Designing a minibinder for a bacterial large polyvalent protein associated domain-containing protein

Target sequence: MMYPYMTLADETEIVHSQIIEKDGMRKVIVNFERPTEDGFDSARCELPDYKWTERQGYSDEEIAMFEELLHNNAHLLYRYAENGGIQIA

Starting binder: SSPSEREAFQKAMEAFNERFRELVGKAKEEIAKAGGKDREEAEAALQELLRELREEHREIFEANQ

Folding the sequences together gives this model.
Amino acid sequence: MMYPYMTLADETEIVHSQIIEKDGMRKVIVNFERPTEDGFDSARCELPDYKWTERQGYSDEEIAMFEELLHNNAHLLYRYAENGGIQIA
Amino acid sequence: SSPSEREAFQKAMEAFNERFRELVGKAKEEIAKAGGKDREEAEAALQELLRELREEHREIFEANQ
Repeated sequence: MMYPYMTLADETEIVHSQIIEKDGMRKVIVNFERPTEDGFDSARCELPDYKWTERQGYSDEEIAMFEELLHNNAHLLYRYAENGGIQIA
Repeated sequence: SSPSEREAFQKAMEAFNERFRELVGKAKEEIAKAGGKDREEAEAALQELLRELREEHREIFEANQ
């Protein structure tokens, strides 16, 4: 289940997963989704390694900006991921 | 994911994008026809549609994990 985090000026919605414990690591999955005329541009990044596992429609410059945003927001993303249902209530 | 799961994901996404194009295209036509306050209502309707389509889009990813 993905939880809302932020909506950017270009209508990109940023959403995050709960904590996922895998390979001895606490991972958080972050999706970026922007509506276009033909569907969504999308990208997916796995924290804490900043591994991009999906990219469709976003430019290299946009991905670089997203990665910087993730670095600046990682602490809060993890805090919300530990409390996944709190933002909904 | 397996090749079979990837194929199912691709088909689901293709169907979603076709539906997205049809619904969003119609909503944009309604905005283009509208003036004044009716345009504000039509724009709000498009945003509600996009919210629903984002949820459907995410469900496709969750169903194909």

All structures and outcomes here are computed predictions, untested by experiment.

1. Do F9I and F20I, in binder helix 1, favour binding or disfavour it? They are predicted to disfavour it strongly, so the starting binder remains the working design. F9 only grazes target E54, whereas F20 lies against the target stretch from P35 to F40. The variant cannot be placed reliably, plausibly because isoleucine covers less of that stretch than a ring.

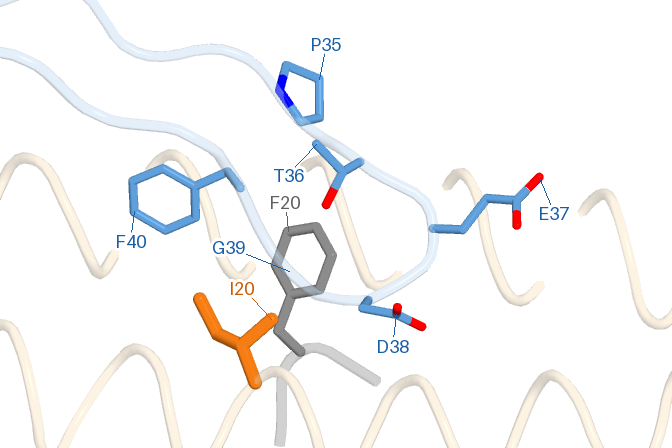
F20I beside target P35 to F40, with the old side chain gray, the new one orange and target residues blue. Each close-up shows one of several predicted models, with close polar atoms joined by dashes; the text follows the consensus of the predictions, so the two can differ.

2. Do binder substitutions F20Y and F61T bring about stronger binding? Yes, predicted binding is much stronger, and both are kept. Y20 covers target T36 to F40 and adds a hydrogen bond to the T36 backbone, as its hydroxyl allows. In helix 2, T61 only brushes target E54, where F61 rested. The new bond may explain the gain, but neither substitution is tested alone.

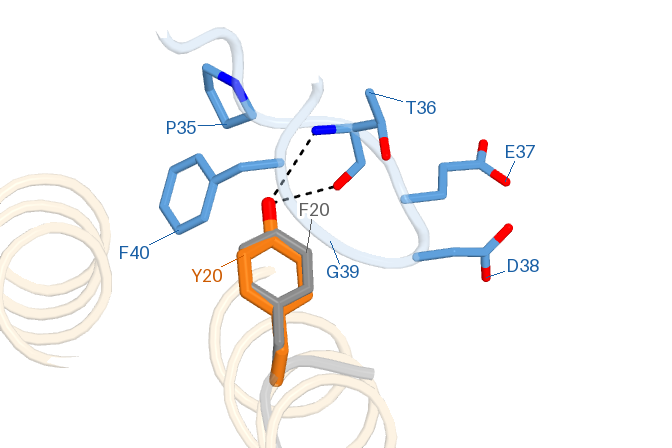
F20Y beside target P35 to F40.

3. Do F16I and R54V in the binder damage binding? They do; modelled binding suffers badly, with no reliable placement. Both original residues touch target F40, and R54 also forms salt bridges with target E13 and E33 and hydrogen bonds to the E11 and E33 backbone. Short, branched replacements probably cannot reach these partners.

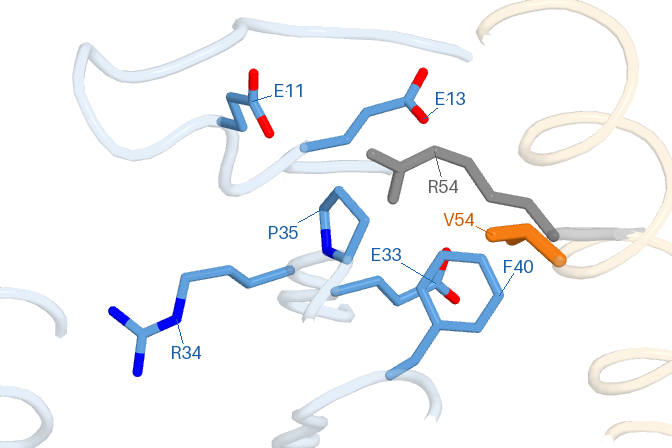
R54V overlaid on the earlier pose, near target E11, E13, E33 and F40.

4. Do L53S and R58K, in helix 2, leave the binder's affinity intact? No, predicted affinity drops sharply, and no dependable complex emerges. L53 leans on target F40, while R58 pairs with target E13 and E33 and touches V15. Lysine keeps the charge, so the cost may lie in its different geometry or in serine's smaller, polar surface.

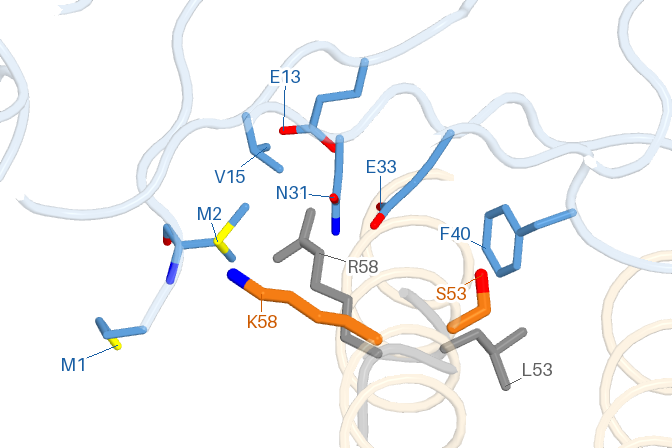
L53S and R58K overlaid on the earlier pose, near target E13, V15, E33 and F40.

5. Which binds more strongly, the working design or its F16I, L50V variant? The working design, by a wide predicted margin. Binder F16 and L50 meet target F40 and P35, respectively. The variant has no trustworthy placement, but trimming both side chains could loosen the nonpolar fit against those rings.

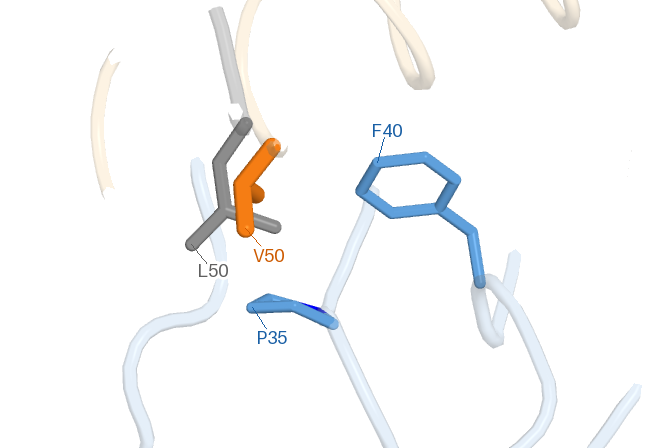
L50V overlaid on the earlier pose, near target P35 and F40.

6. Do binder substitutions Y20H and R21P favour binding or disfavour it? They heavily disfavour it in the prediction, leaving the binding mode uncertain. Histidine may fall short of the target T36 backbone that Y20 reaches. Proline cannot reproduce R21's salt bridge to target loop residue D38, and may also distort helix 1.

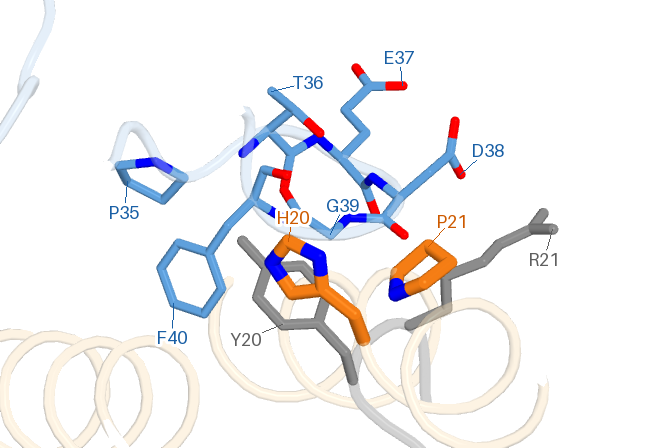
Y20H and R21P overlaid on the earlier pose, near target P35 to F40.

7. Do F16L and E62L in the binder bring about stronger binding? No, computed binding weakens greatly. L16 loses the contact with target F40 and finds no lasting replacement. Binder L62 settles against target M2, which E62 only grazed, and binder T61 gains a hydrogen bond to target R44. These additions apparently cannot make up for the missing ring.

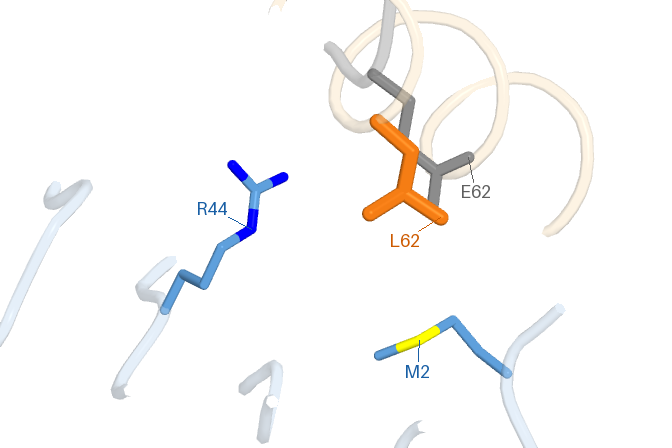
E62L beside target M2 and R44.

8. Do F16I and N17E, in binder helix 1, damage binding? They do; predicted binding suffers severely, with no settled placement. N17 skims target D38 and G39, so glutamate may be repelled there. Every variant replacing F16 has fared poorly, suggesting that its contact with target F40 matters, although each carries another substitution.

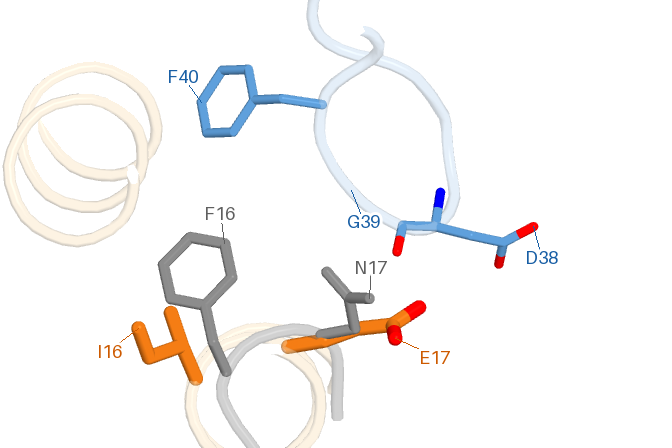
F16I and N17E overlaid on the earlier pose, near target D38, G39 and F40.

9. Do R58I and E62N leave the binder's affinity intact? No, predicted affinity actually increases greatly, and both enter the working design. Position 58 trades salt bridges with target E13 and E33 for close contact with M2, N31 and E33. Binder N62 hydrogen-bonds to target R44, and binder H57 now bonds to target E33, although R54 loses its backbone bonds and Y20 leaves target E37. A compact side chain at 58 may free E33 for the histidine.

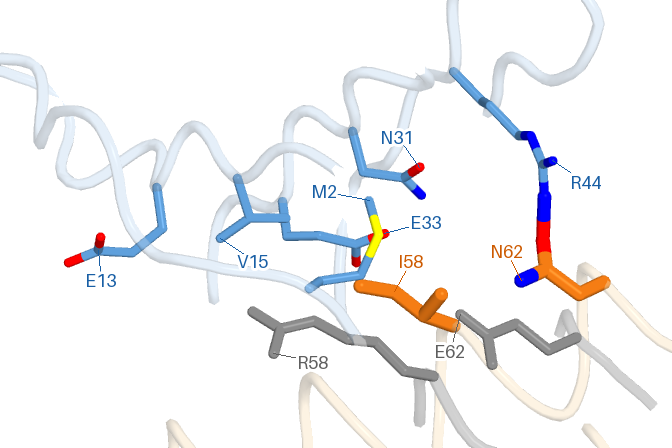
R58I and E62N beside target M2, E13, N31, E33 and R44.

10. Which binds more strongly, the working design or its R54M, N62E variant? The variant is predicted to be stronger and becomes the working design. M54 retains the arginine's contacts with target E13, E33 and F40 and adds V15, suggesting that a flexible nonpolar chain suits this strand surface. The restored E62 only brushes target R44, so N62's hydrogen bond seems dispensable.

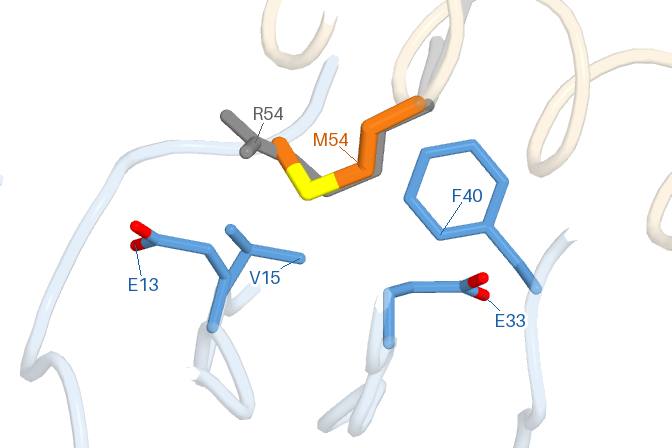
R54M beside target E13, V15, E33 and F40.

11. Do L50F and I58Y, in binder helix 2, favour binding or disfavour it? They markedly disfavour modelled binding. F50 still meets target P35, while Y58 keeps target M2 and N31 but exchanges E33 for R44. The rings may be too bulky, though these modest contact changes do not explain so large a loss.

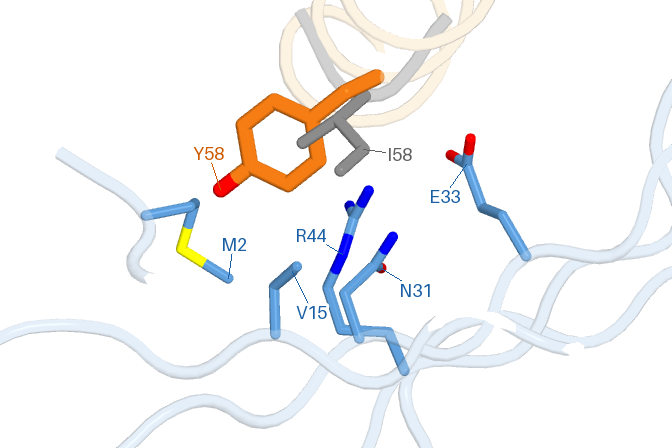
I58Y beside target M2, N31, E33 and R44.

12. Do binder substitutions Y20M and H57Y bring about stronger binding? No, binding is expected to weaken greatly, and the complex is uncertain. Methionine lacks the hydroxyl for bonding to the target T36 backbone. Tyrosine at 57 may be too long to copy histidine's hydrogen bond to target E33 while fitting beside F40.

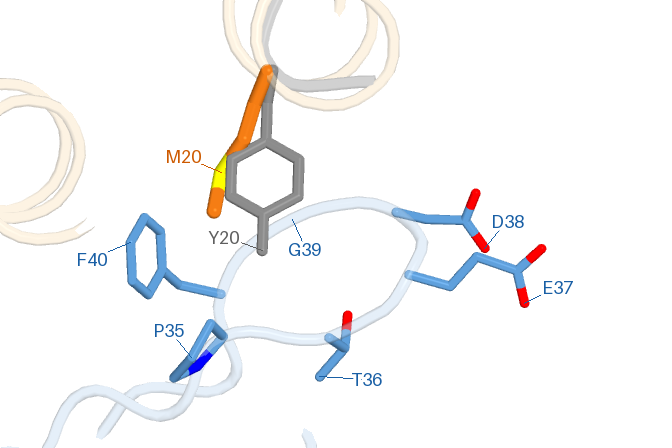
Y20M overlaid on the earlier pose, near target P35 to F40.

13. Do I58R and Q65K in the binder damage binding? They do; computed binding suffers greatly, with no credible placement. I58 fits against target M2, N31 and E33, while Q65, at the binder's tail, touches target R44 and hydrogen-bonds to T53 and E54. Arginine may crowd the first site, and lysine may be repelled by R44 at the second.

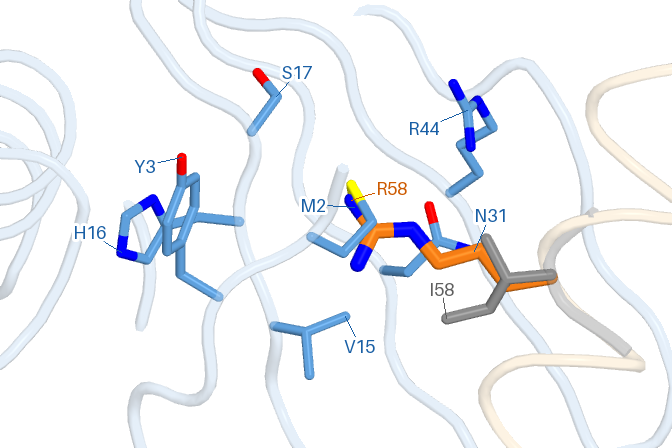
I58R overlaid on the earlier pose, near target M2, V15, N31 and R44.

14. Do L50G and Q65Y leave the binder's affinity intact? No, predicted affinity drops steeply, and the variant finds no convincing position. Glycine removes the side chain that meets target P35 and may destabilise helix 2. Tyrosine is unlikely to match glutamine's hydrogen bonds to target T53 and E54.

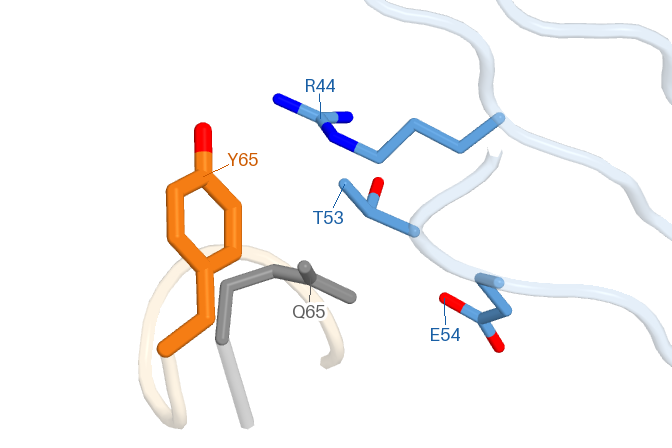
Q65Y overlaid on the earlier pose, near target R44, T53 and E54.

15. Which binds more strongly, the working design or its I58R, T61Y variant? The working design is predicted to bind far more strongly. R58 forms a salt bridge with target E33, and Y61 adds a hydrogen bond to target E54. However, I58's contacts with target M2 and N31 vanish, as does binder H57's bond to E33. This fits the idea that arginine competes with histidine for that glutamate.

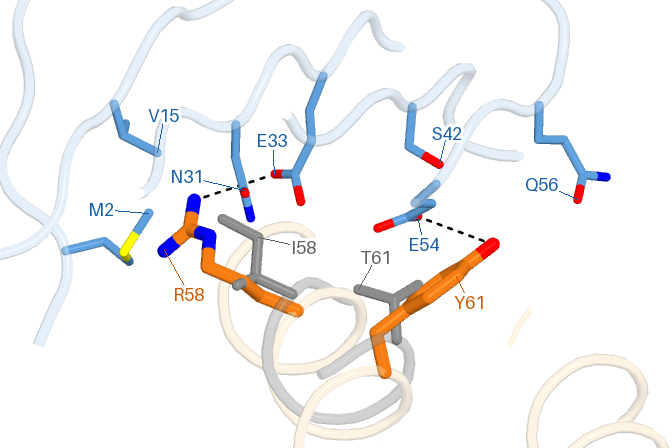
I58R and T61Y beside target M2, N31, E33 and E54.

16. Do binder substitutions Y20F and T61F favour binding or disfavour it? They are predicted to disfavour it. F20 still covers target D38, G39 and F40 but loses T36 and its backbone hydrogen bond, while position 61 touches target E54 either way. This again points to the tyrosine hydroxyl, without isolating it.

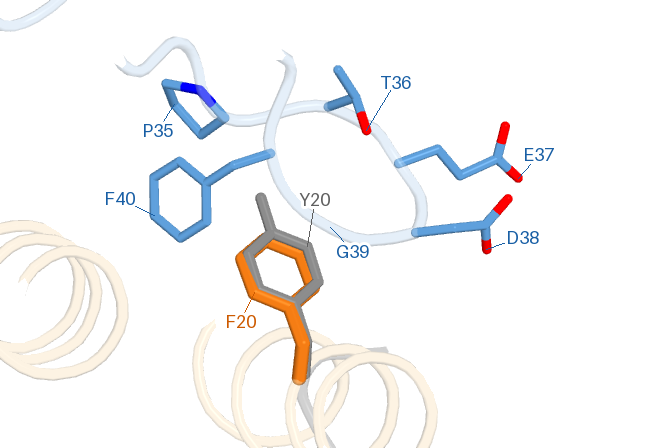
Y20F beside target P35 to F40.

17. Do L50I and I58L in the binder bring about stronger binding? No, modelled binding weakens. I50 keeps target P35 and adds F40, while L58 keeps target N31 and E33 but shifts from M2 to V15. Leucine and isoleucine are equal in size, so branching probably matters at one or both sites.

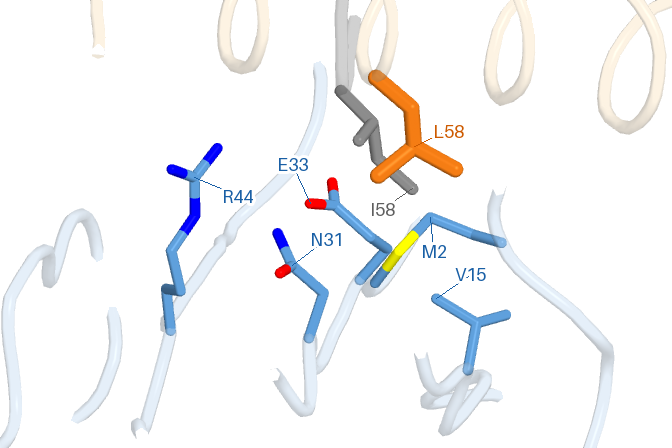
I58L beside target M2, V15, N31 and E33.

18. Do M54H and T61R, in binder helix 2, damage binding? They do; predicted binding suffers heavily, and no reliable complex appears. Histidine is stiffer and more polar than the methionine lying across target E13, V15, E33 and F40. Arginine could pair with target E54, which T61 touches, but might be repelled by nearby target R44.

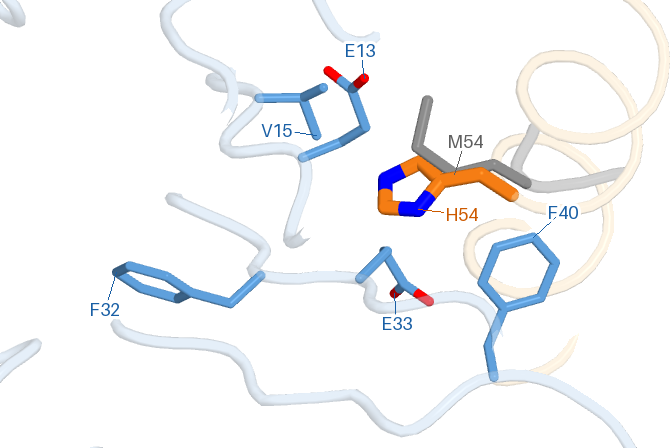
M54H overlaid on the earlier pose, near target E13, V15, E33 and F40.

The best design overall is variant 10, carrying F20Y, R54M, R58I and F61T. It has a confidently modelled interface and is predicted to bind far better than the starting binder.

Final binder: SSPSEREAFQKAMEAFNERYRELVGKAKEEIAKAGGKDREEAEAALQELLRELMEEHIEITEANQ

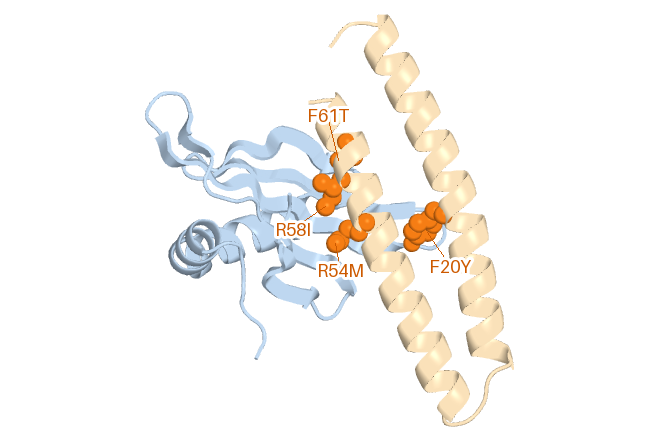
The final complex, with the target pale blue, the binder pale orange and side chains that differ from the start as orange spheres.

The predictions favour a binder that surrounds target F40 with F16, Y20, L53, M54 and H57, flanked by L50 on target P35 and R21 at target D38. They prefer an aromatic ring at 16, tyrosine at 20 to reach the target T36 backbone, and histidine at 57 to bond with target E33. Despite the acidic strands opposite, they favour flexible methionine at 54 and compact isoleucine at 58 over arginines. Towards the binder's tail, they favour a small T61 against target E54 and Q65 bonding to target T53 and E54.

Because the substitutions come in pairs, each preference is an inference. The predictions argue against shrinking the side chains around target F40 and P35, placing proline or glycine within the helices, putting bulky residues at binder position 58, and trading a close fit for a salt bridge.